# Mutating a nanobody against a BrnT family toxin

The target was a BrnT family toxin from Alphaproteobacteria.

Target sequence: MLEWDENKSRKCLEDQGFDFSIAYDFDFTTAVIFTDDRKDYGEIRYKAFNMIGIVLYNVVFTRRGENIRIISIRRVHKKEGKHYGF

Starting nanobody binder, numbered sequentially: QVQLVETGGGLVQAGGSLRLSCATSGFISYVIIMGWYRQAPGKERELVASITRNGDTGYADSVKGRFTISRDNAKNTISLEMNSLKPDDTAVYYCNILIFDGGLTNNWGQGTQVTVSS

Here is the predicted structure of the unmutated complex.
């Protein structure tokens, strides 16, 4: 089950024009997924990259019990996308 | 639908090594992340090591440099090589597979005990 901080989701909507519910349209089975195990997180996070339509997104998430917690979602610029093979 | 069976646990002295294995049933296209968790008595289950569908690995700070996660697609197994074991590594170790098929679903093994004596 997906979960997230509603305040962060609202801010994403205000700043970028979409909220975190866009993650339900995100296809994880074809995404490129990296780990981010930096010490200062206190947890392992994942960065998933894939297209929704013609726009590339980065979904950052972590594991919380049986849930997947969305940490952030952003659009990815063309230049950065090339680095991940998009 | 996915079945997970851990093997390789046991009793070992500090400084020793163990190799855990997790046998999995044919789960190629929907698997997102595979990993090992552990739970010591009175503590929450924690992620120890993970490997993504495209092979990217991650480790908890407490095991970096000592543990190595790997997978063998031909045998449908994932493994955790544990070196330089410490008493603090004592826990039940669980294999886990995250699947995306219309939603994100966790699949857990029954666990294998690792006990590290001083």
């Amino acid at each position: 089950m997906l979960e997230w901080d509603e305040n962060k989701s609202r801010k994403c909507l205000e700043d970028q024009g979409f909220d975190f519910s866009i993650a339900y349209d995100f296809d994880f089975t074809t995404a490129v997924i990296f780990t981010d195990d930096r010490k200062d997180y206190g947890e392992i996070r994942y960065k998933a990259f894939n297209m929704i339509g013609i726009v590339l997104y980065n979904v950052v998430f972590t594991r919380r019990g049986e849930n997947i917690r969305i940490i952030s979602i952003r659009r990815v610029h063309k230049k950065e996308g090339k680095h991940y093979g998009f | 639908q996915v079945q997970l069976v851990e093997t390789g646990g046991g009793l070992v002295q500090a400084g020793g090594s163990l190799r855990l294995s997790c046998a999995t049933s044919g789960f190629i296209s929907y698997v997102i992340i595979m990993g090992w968790y552990r739970q010591a008595p009175g503590k929450e289950r924690e992620l120890v090591a993970s490997i993504t569908r495209n092979g990217d690995t991650g480790y908890a700070d407490s095991v970096k440099g000592r543990f190595t996660i790997s997978r063998d697609n031909a045998k449908n197994t994932i493994s955790l090589e544990m070196n330089s074991l410490k008493p603090d590594d004592t826990a039940v170790y669980y294999c886990n597979i995250l699947i995306f098929d219309g939603g994100l679903t966790n699949n857990w093994g029954q666990g294998t005990q690792v006990t590290v004596s001083s």

All structures and outcomes here are model predictions, and none was tested experimentally.

## Trial 1: Ile32Asp and Phe100Met

The binder's Ile32 (CDR1) and Phe100 (CDR3) both packed against target Phe28 and Thr29. With Ile32Asp and Phe100Met, the binder likely ranked below the starting design, which was retained. Asp32 hardly reached either residue, while Met100 traded target Thr29 for Phe61 and Ile68. A charged side chain probably suited this hydrophobic patch poorly.

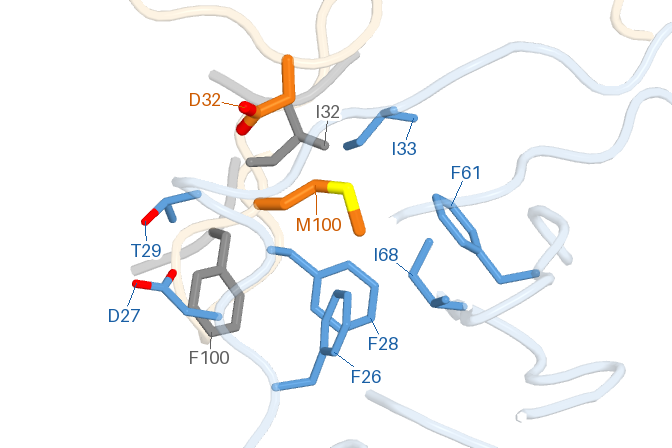
Phe100Met and Ile32Asp near target Phe28, Thr29, Phe61 and Ile68, with old side chains gray, new ones orange and target residues blue. Here and below, any dashes link polar atoms that lie close in one sampled model; the description keeps to bonds found in a majority of the models.

## Trial 2: Tyr30Trp and Ser50Leu

The binder's Tyr30 (CDR1) rested on target Thr29, and Ser50 (CDR2) hydrogen-bonded to target Tyr46. The variant's predicted binding underperformed the starting design, so both mutations were dropped. Trp30 only grazed Thr29. Leu50 packed against target Thr35, Ile44 and Tyr46 but had no hydroxyl for the hydrogen bond, a plausible cost.

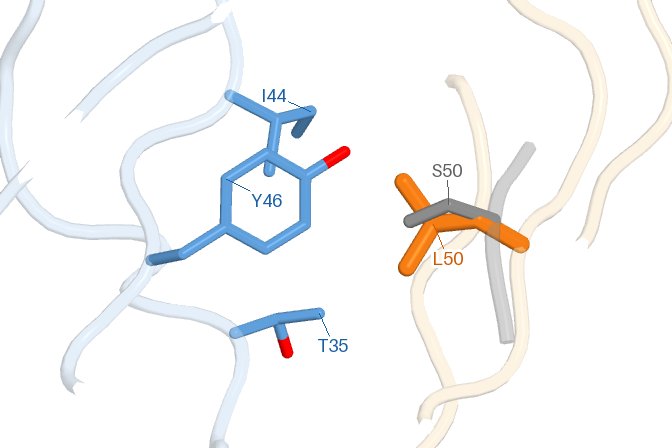
Ser50Leu beside target Thr35, Ile44 and Tyr46.

## Trial 3: Ile33Met and Asn54Phe

The binder's Ile33 (CDR1) packed against target Tyr46 and Phe61, while Asn54 (CDR2) touched target Val32 and hydrogen-bonded to the backbone of target Ile33. With these mutations, modelled binding weakened sharply, and neither was kept. No reliable pose emerged, so contacts could not explain the loss.

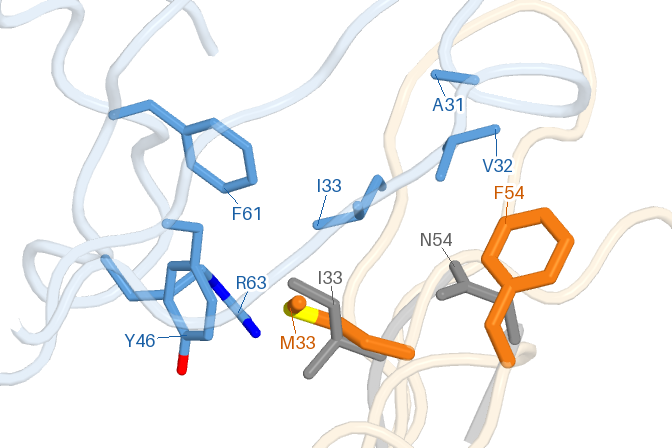
Asn54Phe and Ile33Met with target Val32, Ile33, Tyr46 and Phe61.

## Trial 4: Arg53Lys and Asn106Tyr

The binder's Arg53 (CDR2) hydrogen-bonded to the backbone of target Thr29, and Asn106 (CDR3) to target Arg63 and the Glu66 backbone. In predicted binding, the pair put the binder on par with the starting design, which stayed in place. Lys53 added a bond to the target's Ala31 backbone. Tyr106 exchanged hydrogen bonds for packing on target Arg63, Glu66 and Ile68, so gains and losses may have cancelled.

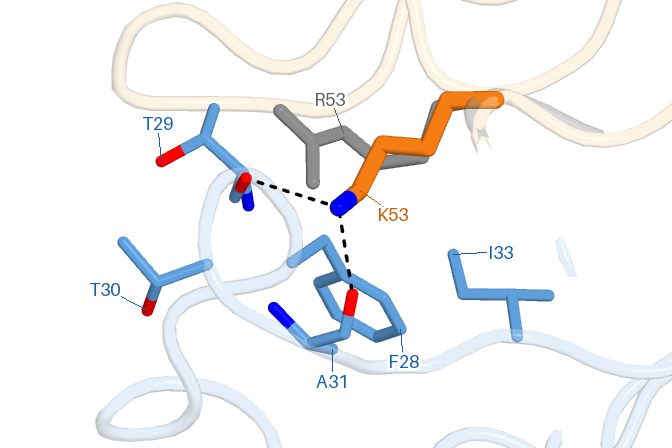
Arg53Lys near target Thr29, Ala31 and Ile33.

## Trial 5: Asp56Asn and Asn106Gly

The binder's Asp56 (CDR2) lay against target Phe34 and hydrogen-bonded to Thr35, while Asn106 bonded to target Arg63 and Glu66. These mutations seemed to leave predicted affinity lower and were discarded. Asn56 preserved its contacts, but Gly106 lost its bonds, and the binder's Tyr37 lost its own bond to Arg63. That thinner polar network was the likelier cause.

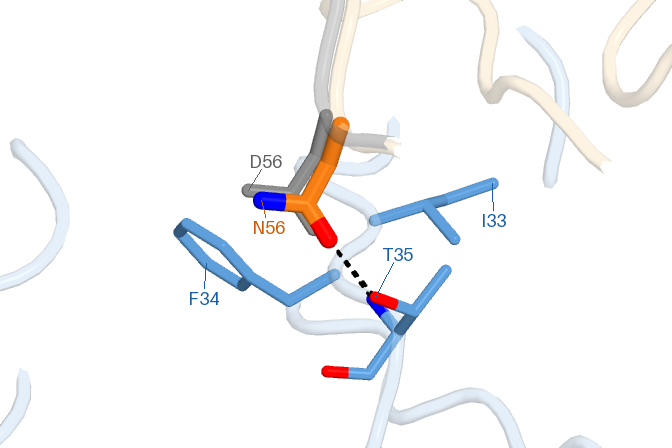
Asp56Asn beside target Phe34 and Thr35.

## Trial 6: Asp56Ser and Leu104Phe

The binder's Asp56 contacted target Phe34 and Thr35, and Leu104 (CDR3) packed against target Phe28 and Ile68. Next to the starting design, the variant was predicted to bind better, and it became the best design so far. Ser56 maintained the aspartate's contacts, while Phe104 additionally reached target Leu2. The larger ring may have covered the hydrophobic patch more fully, although neither mutation was tried alone.

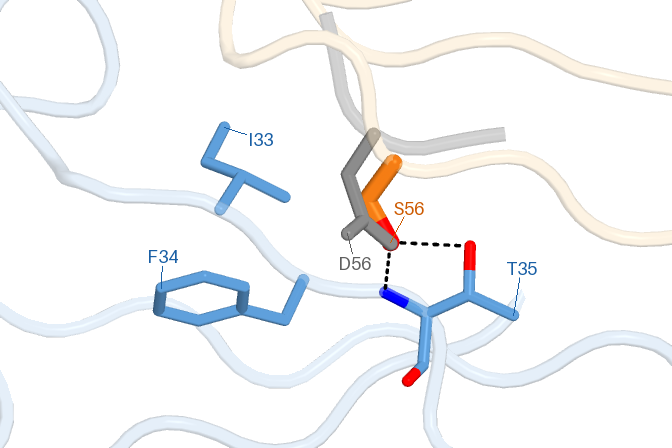
Asp56Ser beside target Phe34 and Thr35.

## Trial 7: Arg53Lys and Phe100Tyr

The binder's Arg53 bonded to the target's Thr29 backbone, and Phe100 packed on target Phe28 and Thr29. With Arg53Lys and Phe100Tyr, the binder likely ranked above the best design so far, and both were carried forward. Lys53 bonded to the target's Ala31 backbone instead. Tyr100 kept the ring's packing, extended it to target Asp27, and hydrogen-bonded to the target's Phe26 backbone and, through its own backbone, to Thr29. Adding a hydroxyl to the ring plausibly anchored this target loop more firmly.

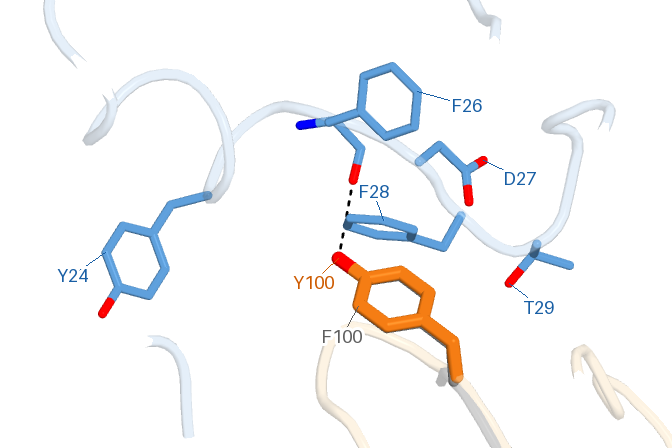
Phe100Tyr against target Phe26, Asp27, Phe28 and Thr29.

## Trial 8: Thr57Gln and Gly58Ser

In the binder's CDR2, the Thr57 backbone hydrogen-bonded to target Thr35, and Gly58 barely brushed target Thr35 and Ile44. The variant's computed binding fell short of the best design so far, and it was set aside. Gln57 retained the bond and Ser58 packed on both target residues, but the binder's Ser50 lost packing on target Tyr46, and its Trp108 lost a bond to target Glu66. The local contacts offered no clear explanation.

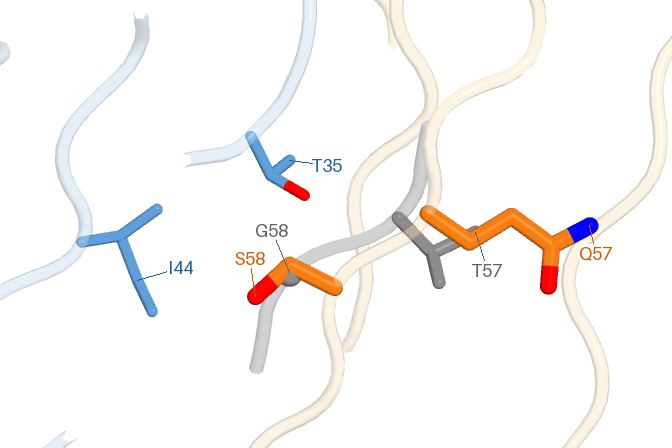
Gly58Ser and Thr57Gln near target Thr35 and Ile44.

## Trial 9: Ile32Phe and Tyr100Asp

The binder's Ile32 packed on target Phe28 and Ile33, while Tyr100 lay along the target loop from Phe26 to Thr29. With these mutations, predicted binding weakened, and neither was adopted. Phe32 additionally reached target Ile68. Asp100 bonded to the Phe28 backbone instead of Phe26 and sat close to target Asp27, where like charges probably repelled.

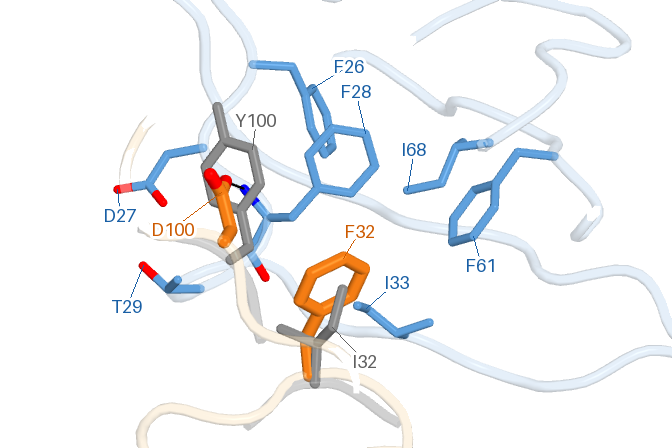
Tyr100Asp and Ile32Phe near target Asp27, Phe28, Ile33 and Ile68.

## Trial 10: Ser50Tyr and Tyr100Phe

The binder's Ser50 hydrogen-bonded to target Tyr46, and Tyr100 to target Phe26 and Thr29. In modelled binding, the pair made the binder far inferior to the best design so far, and it was rejected. Both positions lost those bonds. Tyr50 packed on target Thr35, Ile44 and Tyr46, while the binder's Ser56 and Thr57 lost their bonds to Thr35, suggesting that the bulky ring pushed CDR2 off the target strand.

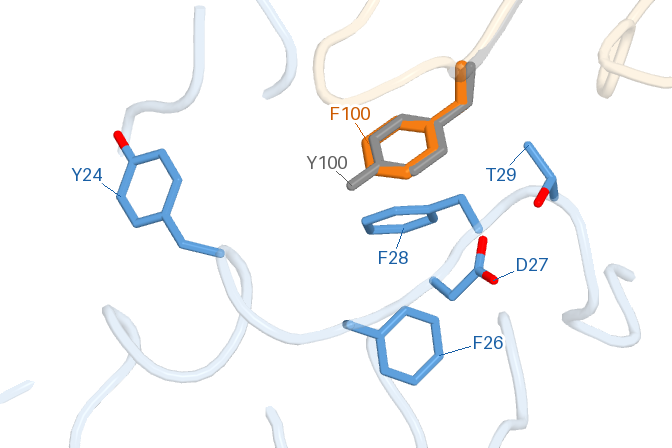
Tyr100Phe beside target Phe26, Asp27, Phe28 and Thr29.

## Trial 11: Ser50Trp and Leu98Gln

The binder's Ser50 bonded to target Tyr46, and Leu98 (CDR3) leaned on target Arg63. These mutations appeared to leave computed affinity much lower, and both were dropped. The complex could not be modelled confidently, but crowding at position 50 would fit the leucine and tyrosine results.

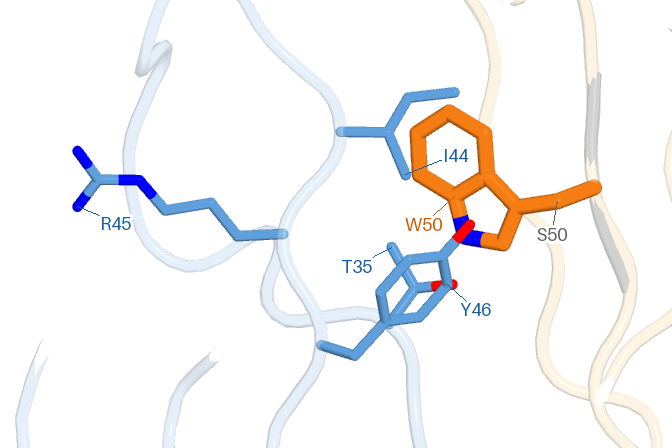
Ser50Trp near target Thr35, Ile44 and Tyr46, with the variant laid onto the earlier design's pose.

## Trial 12: Ile33Asn and Lys53Arg

The binder's Ile33 sat against target Tyr46 and Phe61, and Lys53 bonded to the target's Ala31 backbone. Next to the best design so far, the variant was predicted to bind far worse and was discarded. It had no trustworthy pose. Since arginine had been accommodated at position 53 earlier, the polar Asn33 facing aromatic rings was the stronger suspect.

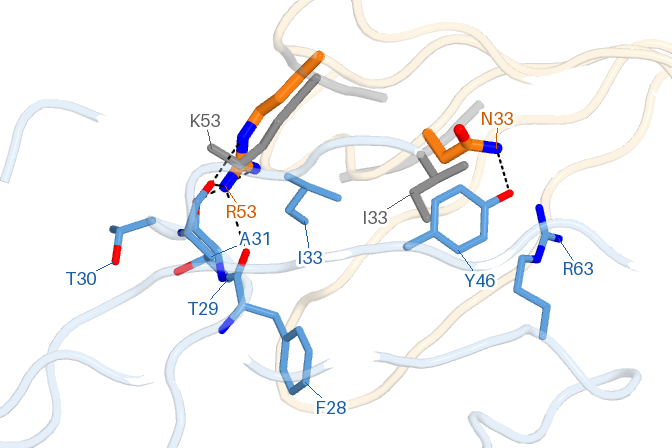
Lys53Arg and Ile33Asn with target Thr29, Ala31 and Tyr46.

## Trial 13: Ser50Tyr and Ser56Tyr

The binder's Ser50 bonded to target Tyr46, while Ser56 touched target Phe34 and bonded to the Thr35 backbone. With both tyrosines, the binder likely ranked far below the best design so far, which was retained. No dependable pose was found; the rings may have been too large for these sites.

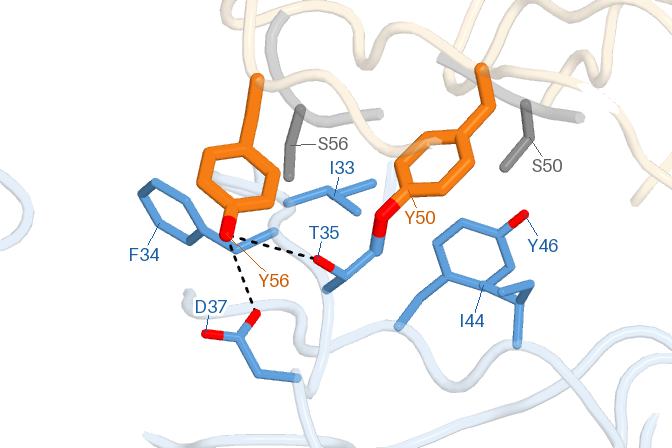
Ser50Tyr and Ser56Tyr near target Phe34, Thr35 and Tyr46.

## Trial 14: Ser56Asn and Asn106Thr

The binder's Ser56 bonded to the target's Thr35 backbone, and Asn106 to target Arg63 and Glu66. The variant's predicted binding trailed the best design so far, so it was not kept. Asn56 switched its bond to the target's Ile33 backbone, and Thr106 held only Arg63. Losing contact with Glu66 may have contributed, as with glycine in trial 5.

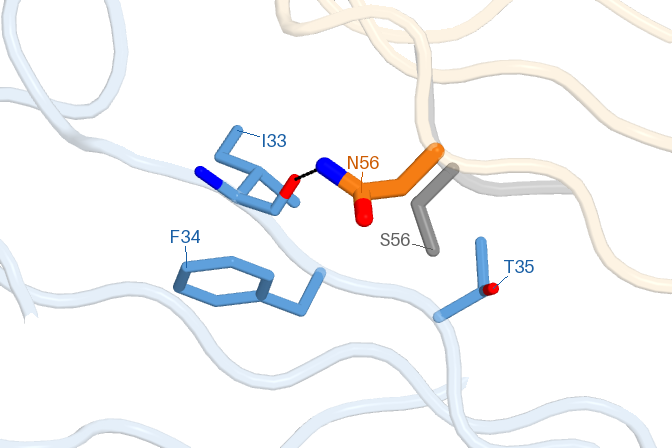
Ser56Asn beside target Ile33, Phe34 and Thr35.

## Trial 15: Asn54Tyr and Asn106Leu

The binder's Asn54 packed on target Val32 and Phe34 and bonded to the target's Ile33 backbone, while Asn106 bonded to target Arg63 and Glu66. With these mutations, computed binding weakened greatly, and both were abandoned. Tyr54 shifted to target Ala31 and Val32, and the binder's Lys53 lost its bond to Ala31. Leu106 offered only packing. Disrupted hydrogen bonding at both sites probably added up.

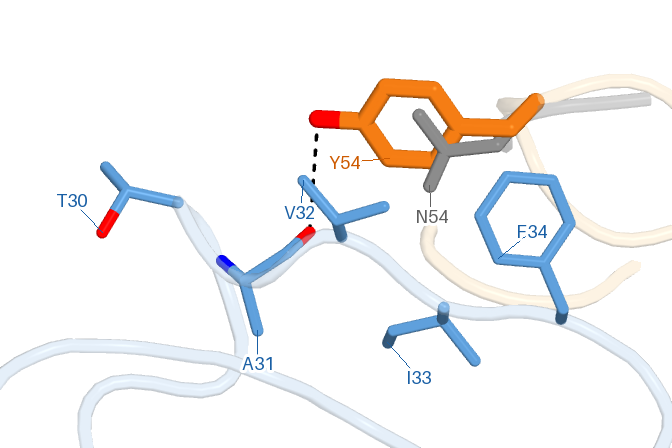
Asn54Tyr near target Ala31, Val32, Ile33 and Phe34.

## Trial 16: Tyr30Gly and Asn54Glu

The binder's Tyr30 rested on target Thr29, and Asn54 lay along the target strand from Val32 to Phe34. In predicted binding, the pair made the binder superior to the best design so far, and both mutations were carried forward. Gly30 scarcely touched Thr29, suggesting that the ring was dispensable. Glu54 kept the bond to the target's Ile33 backbone and also packed against that residue, perhaps fitting the strand better, though the credit could not be divided.

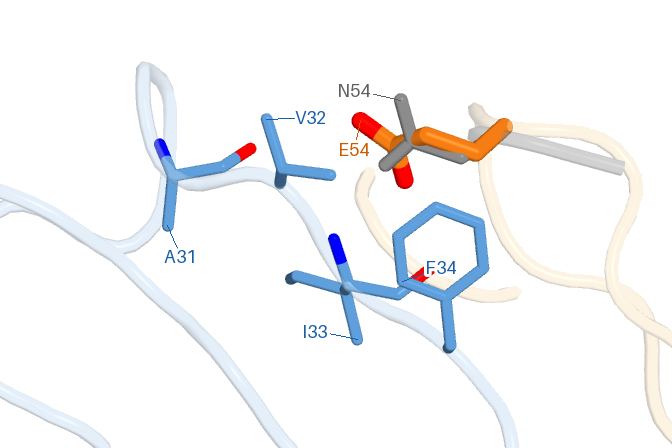
Asn54Glu along target Val32, Ile33 and Phe34.

## Trial 17: Asn96Tyr and Asn106Trp

In the binder's CDR3, Asn96 hydrogen-bonded to target Arg63, and Asn106 to Arg63 and Glu66. These mutations seemed to leave predicted affinity far lower and were rejected. Tyr96 merely grazed target Tyr46, Trp106 packed on target Arg63, Glu66 and Ile68, and the binder's Trp108 lost its bond to Glu66. Packing apparently could not replace so much of the polar network.

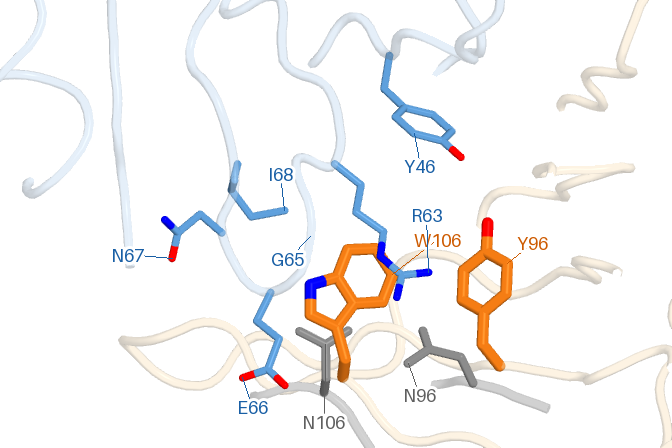
Asn106Trp and Asn96Tyr near target Tyr46, Arg63, Glu66 and Ile68.

## The final design

The best design overall came from trial 16 and carried Tyr30Gly, Arg53Lys, Asn54Glu, Asp56Ser, Phe100Tyr and Leu104Phe. It was predicted to bind far better than the starting design, with a confidently modelled interface.

Final sequence: QVQLVETGGGLVQAGGSLRLSCATSGFISGVIIMGWYRQAPGKERELVASITKEGSTGYADSVKGRFTISRDNAKNTISLEMNSLKPDDTAVYYCNILIYDGGFTNNWGQGTQVTVSS

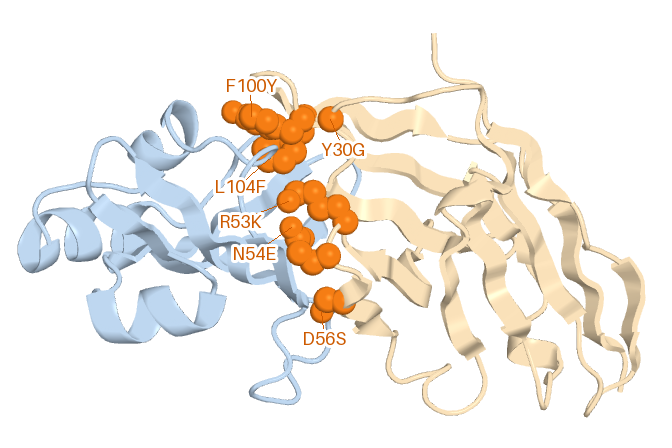
The final complex, with the target pale blue, the binder pale orange and side chains that differ from the start as orange spheres.

## What this target wants from a binder

The predictions favored hydrophobic cover over target Leu2, Phe28 and Ile68, supplied by the binder's Phe104 with Ile32 also on Phe28. At binder position 100, they favored a tyrosine able to pack and hydrogen-bond along target Phe26 to Thr29. Against target Tyr46 and Phe61, they favored keeping the binder's Ile33, with a small hydroxyl-bearing Ser50 bonded to Tyr46.

From target Ala31 to Thr35, the favored binder residues were hydrogen-bonding partners: Lys53, Glu54, Ser56 and the Thr57 backbone. Target Arg63 and Glu66 were best served by the polar network of binder Tyr37, Asn96, Asn106 and Trp108.

Because mutations came in pairs, individual effects remained inferences. Still, the predictions argued against bulk at binder position 50, aromatic rings at 54, aspartate at 32 or 100, and stripping the hydrogen bonds around target Arg63 and Glu66.